User: The target is an EVE domain-containing protein: MTTIDVMTTADNSASSAAHRYWLMKSEPDECSIDDALAASGATVPWTGVRNYQARNFMRDEMRIGDGVLFYHSSCPEPGIAGIAEVASGTRTDPTQFDPQSPYVDPKSSPDKPRWLLLDVKALRKTRLLSLGELREHAELANLKVLQRGNRLSITEVDKVDWDCILNLLA
The starting nanobody, numbered sequentially along its chain, is: EVQLQASGGGLVQPGGSLRLSCAASGIVSIIKWTSWYRQAPGKQREVVATITSAGRIKYQDSVEGRFTISRDMAKNTVYLQMNSLKPEDTAVYFCNAKNPYMPGFDYWGQGTQVTVSS

Modelled complex:
Amino acid sequence: MTTIDVMTTADNSASSAAHRYWLMKSEPDECSIDDALAASGATVPWTGVRNYQARNFMRDEMRIGDGVLFYHSSCPEPGIAGIAEVASGTRTDPTQFDPQSPYVDPKSSPDKPRWLLLDVKALRKTRLLSLGELREHAELANLKVLQRGNRLSITEVDKVDWDCILNLLA
Amino acid sequence: EVQLQASGGGLVQPGGSLRLSCAASGIVSIIKWTSWYRQAPGKQREVVATITSAGRIKYQDSVEGRFTISRDMAKNTVYLQMNSLKPEDTAVYFCNAKNPYMPGFDYWGQGTQVTVSS
């Protein structure tokens, strides 16, 4: 156990202390942590977000270098399957205009696009920290993914929960 | 690489039915989107239906309710069941396999002719 590192002038304002943490849901049959790691530069465009609150998180609050829990959802064993990071700012999600895509939105137009994406870089695959196991940790009771009725595909994870989860994955 | 074998085309009368098959071989585990396209004489190729590896489905408006896309995971085959066929459905039909996360993973099968005439 090391002593607490005190950084007077370079504390939260100078480094990763300004970064935030997120949990982002992906259906593994669509894009798993393994698919993301196999992509060019281990980086995937996070397409198909069609909820305004989740889009607004990407547009207004997520920043390059923010930590990401890569969460497998809508599958037999849902849970955290990897660690990733935000790798770009936002841009237009082209799937909203692509008739081949299941995410096409005929109400969106190129001059006023409704949907955005950002890039997510997969850093590592972890053991599965399943939804069931997450629920057994009382210290994670405020984790948004555990709240009944929460359907958001992107939720914020506070630093205390992030650190707790990283320790469980170690 | 992926090879796609499309089959099942033919001549039918209006109101008839056909089932197209698109059998995939090679590196099939990383296919994310499988689509049927069609191209009528003098027209641009257009997407008719898409099914994703997650099971999401999208149809062109003109075929929704008449055509059904489905898959057999064990056979790596995607089907297009075409019911209530109309003369305007006459075209060469192509299957396409794509992974939108891997540039260059975009493969086409040979076309199969569908002709709807009395």
């Amino acid at each position: 156990m090391t002593t607490i590192d005190v950084m007077t002038t370079a504390d939260n304002s100078a480094s990763s202390a300004a970064h935030r943490y997120w949990l982002m849901k992906s259906e593994p049959d669509e894009c798993s942590i393994d698919d993301a790691l196999a992509a060019s530069g281990a980086t995937v465009p996070w397409t198909g977000v069609r909820n305004y609150q989740a889009r607004n998180f990407m547009r207004d609050e997520m920043r390059i270098g923010d930590g990401v829990l890569f969460y497998h959802s809508s599958c037999p064993e849902p849970g955290i399957a990897g660690i990733a990071e935000v790798a770009s700012g936002t841009r237009t999600d082209p799937t909203q205009f692509d008739p081949q895509s299941p995410y096409v939105d005929p109400k969106s137009s190129p001059d006023k696009p409704r949907w955005l994406l950002l890039d997510v870089k997969a850093l590592r695959k972890t053991r599965l920290l399943s939804l069931g196991e997450l629920r057994e940790h009382a210290e994670l009771a405020n984790l948004k993914v555990l709240q009944r009725g929460n359907r958001l595909s992107i939720t914020e994870v506070d630093k205390v929960d992030w650190d707790c989860i990283l320790n469980l994955l170690a | 690489e992926v090879q796609l074998q499309a089959s099942g085309g033919g001549l039918v009368q209006p109101g008839g039915s056909l089932r197209l098959s698109c059998a995939a071989s090679g590196i099939v585990s990383i296919i994310k989107w499988t689509s049927w396209y069609r191209q009528a004489p003098g027209k641009q190729r257009e997407v008719v239906a898409t099914i994703t590896s997650a099971g999401r489905i999208k149809y062109q408006d003109s075929v929704e309710g008449r055509f059904t896309i489905s898959r057999d995971m064990a056979k790596n085959t995607v089907y297009l069941q075409m019911n209530s066929l109309k003369p305007e459905d006459t075209a060469v039909y192509f299957c396409n396999a794509k992974n939108p996360y891997m540039p260059g993973f975009d493969y086409w099968g040979q076309g199969t002719q569908v002709t709807v005439s009395s």

Expert: All structures and binding outcomes here come from predictions of the interface, not from measurements.

User: The first step changes the binder's Y to L at position 101. What happens?

Expert: The edit is predicted to weaken binding. Y101, in CDR3, rests against the target's C31, V44 and P45, and the leucine variant cannot be placed reliably. Leucine is hydrophobic, but probably cannot cover this patch as tyrosine does. The starting design remains the incumbent.

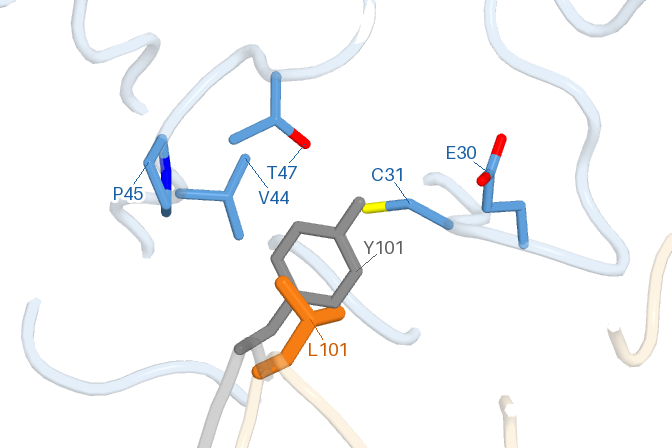
Y to L at position 101 near target C31, V44 and P45, with the old side chain gray, the new one orange and target residues blue. Only one of the repeated predictions is pictured each time, with dashes for its possible hydrogen bonds; the text counts only contacts that most of the models share.

User: What about T to Y at position 50?

Expert: The modelled interaction gets much weaker. T50, in CDR2, lies against target Q100 and hydrogen bonds to its backbone. No dependable pose emerges with tyrosine, whose ring may be too large for a site so near the target's main chain.

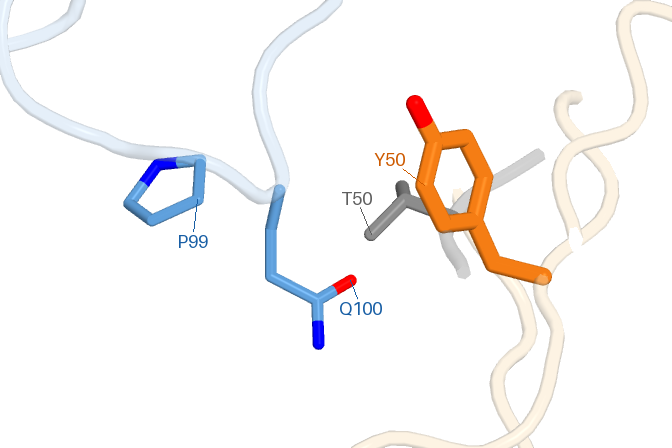
T to Y at position 50, beside target P99 and Q100.

User: And W to Y at position 33?

Expert: By the model, this design is less likely to bind. W33, in CDR1, spans target Q100, S101 and P102. The variant's placement is uncertain, but a smaller ring plausibly covers less of that loop.

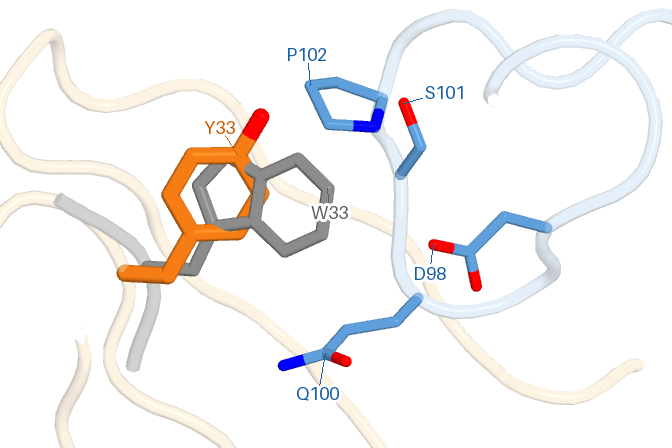
W to Y at position 33, with target Q100, S101 and P102.

User: Suppose R to Y at position 56 comes with Y to W at position 101?

Expert: Together they are predicted to weaken binding greatly. R56, in CDR2, forms salt bridges with target E27 and E30 and touches P102 and Y103. Tyrosine lacks that charge, while tryptophan may fit poorly against target C31, V44 and P45. With no trustworthy pose, the two effects cannot be separated.

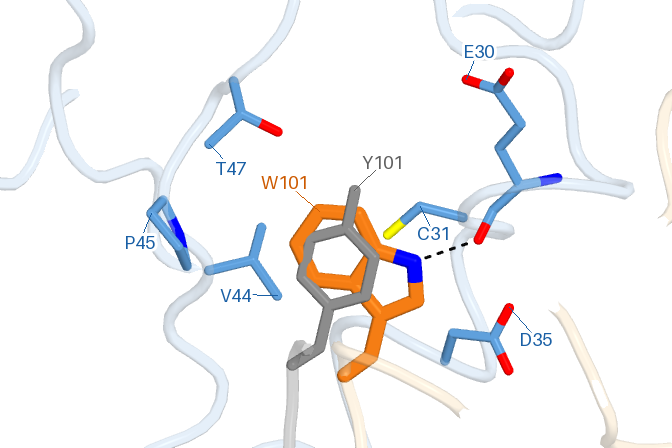
Y to W at position 101, near target C31, V44 and P45.

User: How do S to D at position 53 and R to N at position 56 fare?

Expert: The modelled interaction gets weaker. In the incumbent, S53 of CDR2 hydrogen bonds to the backbone of target D29, and R56 pairs with target E27 and E30. The variant has no clear pose. Adding a negative charge and removing a positive one probably suits this acidic loop badly.

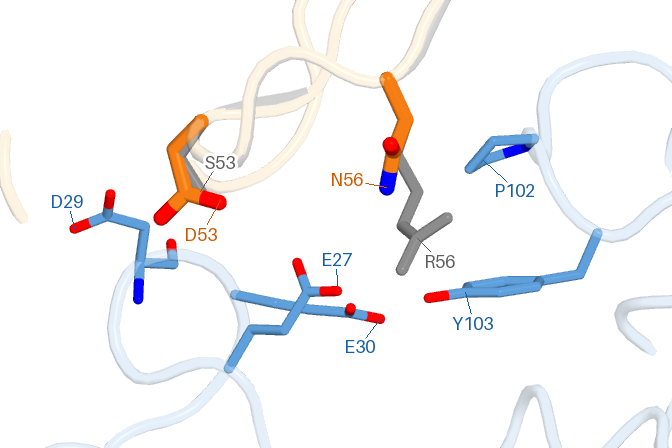
S to D at position 53 and R to N at position 56, overlaid on the incumbent's pose near target E27, D29 and E30.

User: What follows from S to L at position 35 with K to R at position 98?

Expert: The model makes binding far less likely. S35, in CDR1, hydrogen bonds to target Q100, which K98 of CDR3 only grazes. Leucine's side chain cannot make that bond, and either larger residue might crowd the site, though no reliable structure shows this.

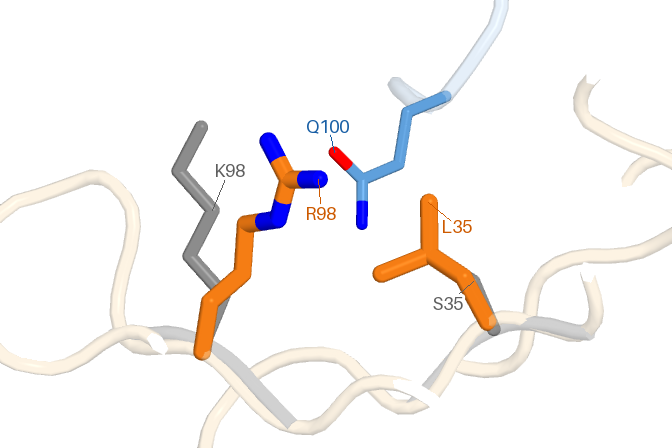
S to L at position 35 and K to R at position 98, overlaid on the incumbent's pose around target Q100.

User: And T to W at position 52 with A to N at position 54?

Expert: Predicted binding weakens sharply. In CDR2, T52 meets target P102, and A54 sits against target D29 and E30. The variant finds no convincing placement. Added bulk is a plausible cause, but neither edit can be singled out.

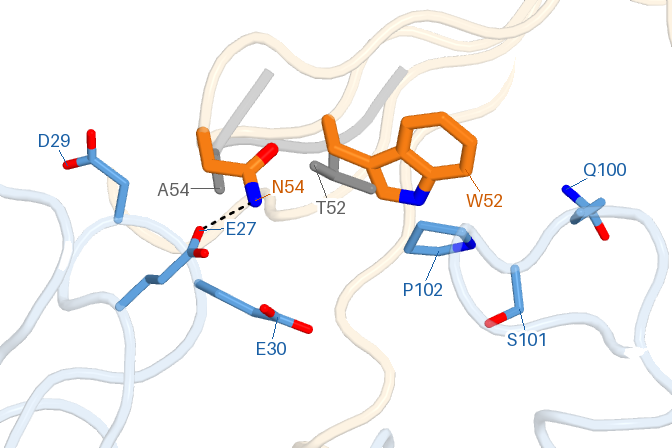
T to W at position 52 and A to N at position 54, near target D29, E30 and P102.

User: What of W to S at position 33 plus T to Q at position 50?

Expert: The pair makes the modelled interaction much weaker. Both original residues hold target Q100, and W33 also covers target S101 and P102. The new contacts are uncertain, but serine gives up a broad ring, and the longer glutamine may not reproduce threonine's bond to the backbone.

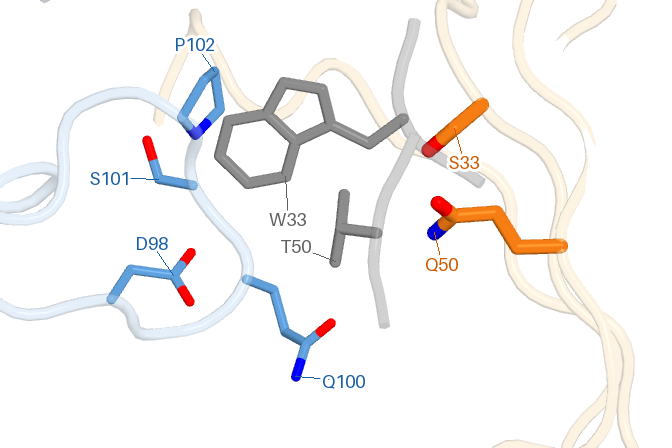
W to S at position 33 and T to Q at position 50, beside target Q100, S101 and P102.

User: How does S to L at position 53 do?

Expert: It is predicted to weaken binding. Leucine removes the hydroxyl that bonds to the backbone of target D29, and the pose becomes doubtful. A purely hydrophobic side chain presumably offers this acidic loop little in return.

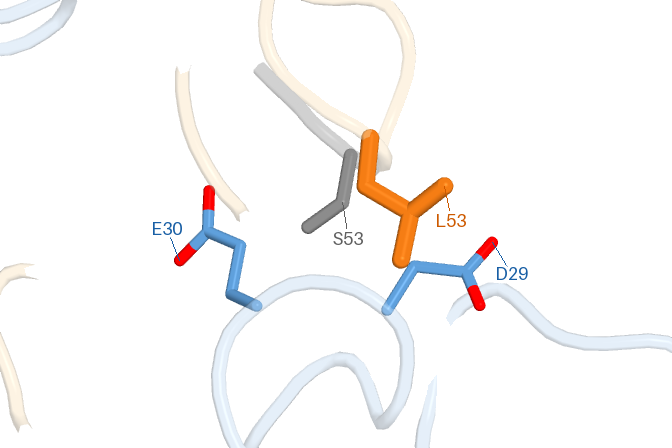
S to L at position 53, next to target D29 and E30.

User: And N to Y at position 96?

Expert: Binding becomes less likely, by the model. N96, in CDR3, is another hydrogen bond partner of target Q100. The variant cannot be positioned with confidence, and tyrosine may be too long to join the polar groups around that glutamine.

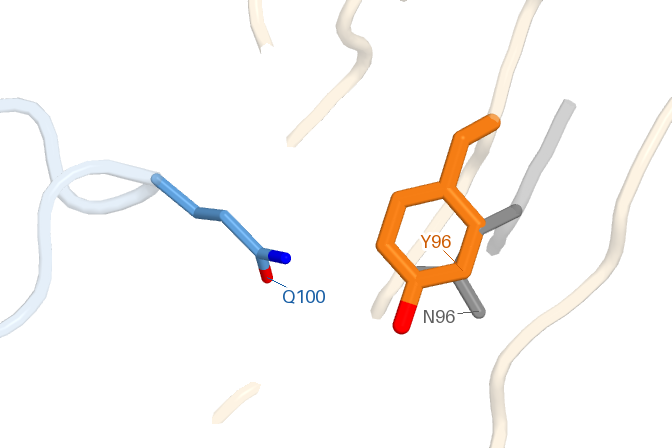
N to Y at position 96, beside target Q100.

User: What happens with S to K at position 53 and K to I at position 58?

Expert: The modelled interaction gets much stronger, and this design becomes the incumbent. K53 lies against target D29, giving up serine's hydrogen bond. In CDR2, K58 touched target V104, whereas I58 meets target P102. The binder's K32 also moves its hydrogen bond from the backbone of target E30 to that of D29. Lysine may suit the acidic loop and isoleucine the nonpolar proline, but neither earns the credit alone.

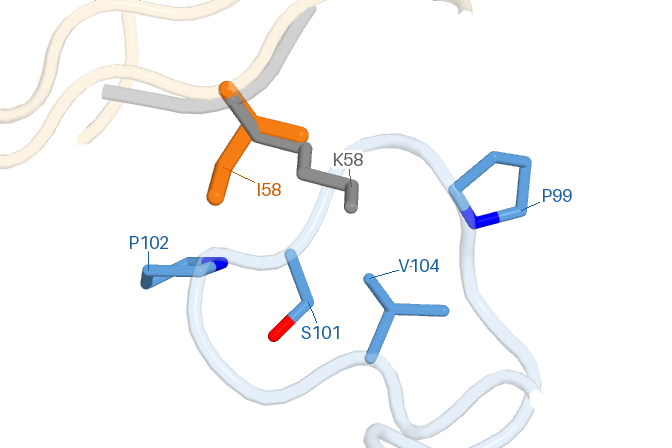
K to I at position 58, near target P102 and V104.

User: From there, what does I to R at position 30 do?

Expert: It is predicted to strengthen binding and is carried forward. Neither residue at this CDR1 position keeps a stable contact with the target, so contacts do not explain the gain. Longer-range attraction to the acidic site is one possibility.

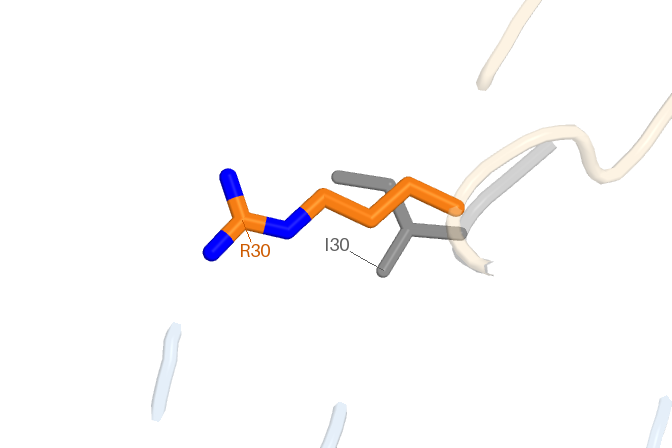
I to R at position 30, with no target residue near enough to draw.

User: And A to S at position 54?

Expert: Predicted binding is essentially unchanged, so the incumbent keeps alanine. A54 rests on target D29, while serine only brushes target E27, D29 and E30. Its small hydroxyl seems tolerated without adding anything.

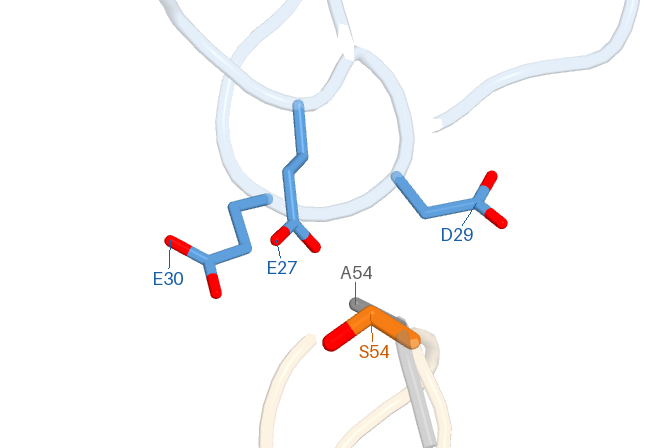
A to S at position 54, near target E27, D29 and E30.

User: What about A to H at position 54?

Expert: The model rates this design far less likely to bind. Alanine's contact with target D29 gives way to an unresolved pose. Since serine is tolerated, the likely problem is the size of the ring.

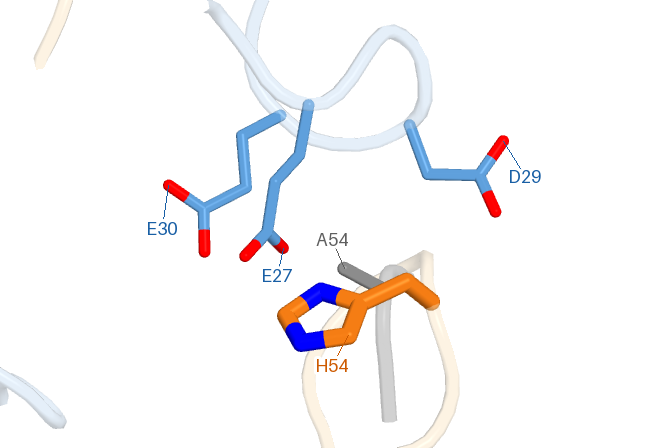
A to H at position 54, near target E27, D29 and E30.

User: How does I to E at position 58 turn out?

Expert: The modelled interaction gets far weaker. In the incumbent, I58 touches both target P102 and V104. Glutamate keeps only V104, and the binder's Y101 loses its contact with target P45. A carboxylate is probably a poor match for this nonpolar patch.

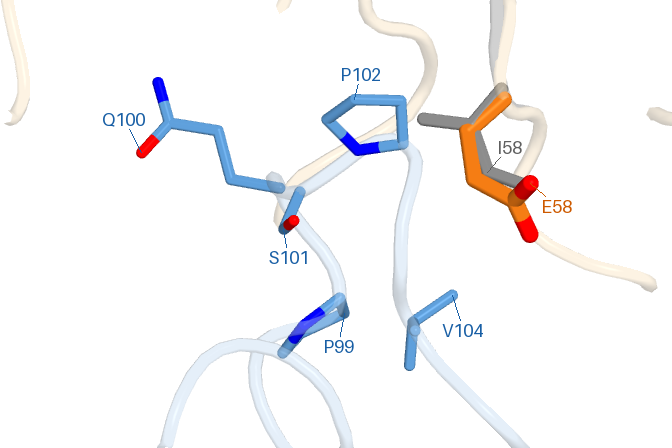
I to E at position 58, beside target P102 and V104.

User: And K to D at position 98 with Y to N at position 101?

Expert: These edits are predicted to weaken binding greatly. K98 hardly reaches target Q100, but the incumbent's Y101 covers target C31, V44 and P45 and hydrogen bonds to T47. No reliable pose remains. Losing the ring, adding negative charge near an acidic surface, or both could be responsible.

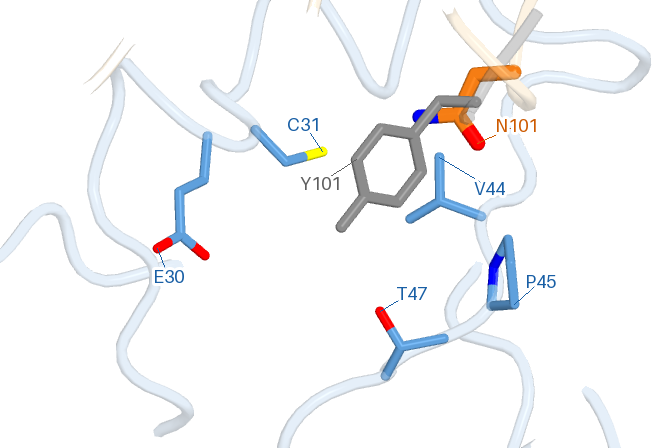
Y to N at position 101, overlaid on the incumbent's pose near target C31, V44, P45 and T47.

User: What does R to K at position 56 do?

Expert: By the model, binding becomes more likely, and the edit joins the incumbent. Lysine keeps arginine's salt bridges to target E27 and E30 and its contacts with P102 and Y103. The positive charge still suits the site, but these matching contacts do not explain why lysine does better.

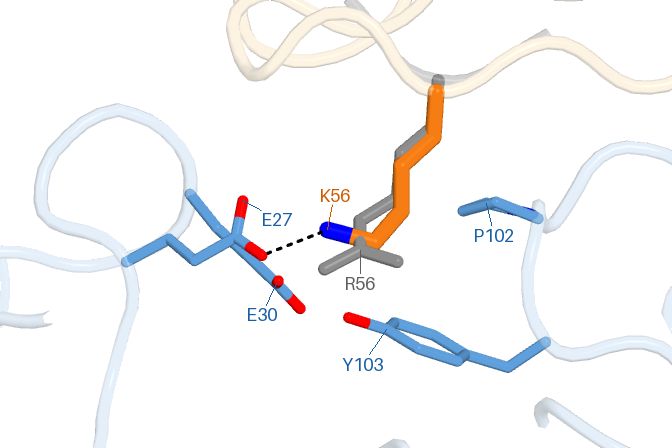
R to K at position 56, with target E27, E30, P102 and Y103.

User: And K to N at position 98 with Y to F at position 101?

Expert: Predicted binding gets much weaker. The incumbent's Y101 lies against target E30, C31, V44 and P45 and hydrogen bonds to T47, while K98 skims target Q100. Phenylalanine drops the hydroxyl and asparagine drops the charge. The variant's pose is uncertain, and either loss could matter.

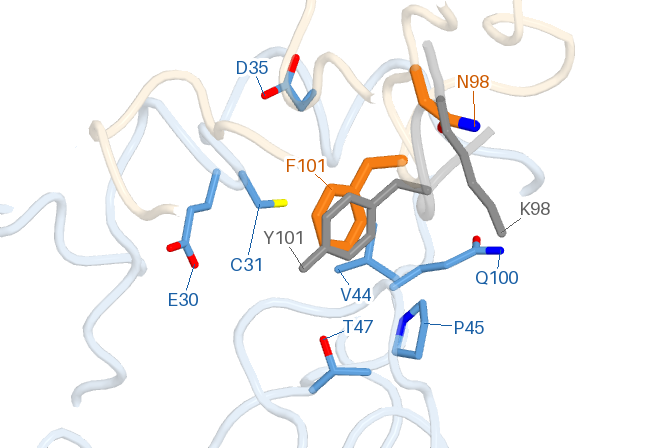
Y to F at position 101 and K to N at position 98, near target V44, P45, T47 and Q100.

User: Which design is best overall?

Expert: The best carries I to R at position 30, S to K at position 53, R to K at position 56 and K to I at position 58. It is predicted to bind much more strongly than the start, with a confidently modelled interface.
Its sequence is: EVQLQASGGGLVQPGGSLRLSCAASGIVSRIKWTSWYRQAPGKQREVVATITKAGKIIYQDSVEGRFTISRDMAKNTVYLQMNSLKPEDTAVYFCNAKNPYMPGFDYWGQGTQVTVSS

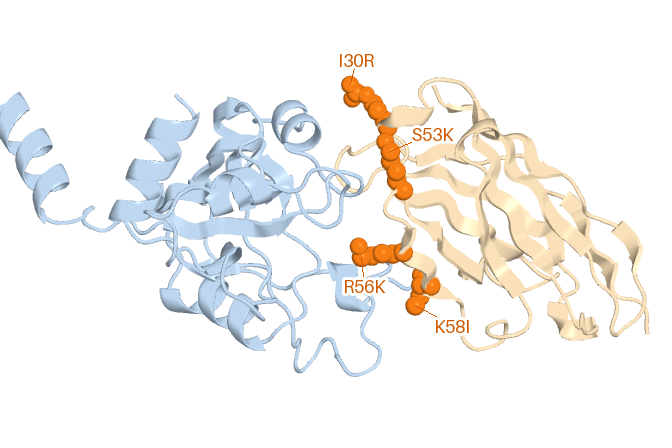
The whole final complex, with the target pale blue, the binder pale orange and side chains that differ from the start as orange spheres.

User: What does this target want from a binder?

Expert: The predictions favor keeping the hydrogen bonds to target Q100 from the binder's S35, Y37, T50 and N96, with V47 and the broad ring of W33 against the same loop. Nearby, they favor a compact T52 on target P102 and a hydrophobic I58 across target P102 and V104.

Facing the target's acidic E27, D29, E30 and D35, they favor positive side chains, here K32, K53 and K56, although K53's gain is seen only together with I58. They also favor a small residue at binder position 54, tyrosine at 101 against target C31, V44, P45 and T47, and arginine at binder position 30 despite its lack of steady contact.

They disfavor bulky replacements around target Q100 or at binder position 54, a smaller side chain at 33, leucine at 53 and glutamate at 58. Removing the positive charge at 56 or 98 also looks unfavorable, though that evidence comes only from paired edits.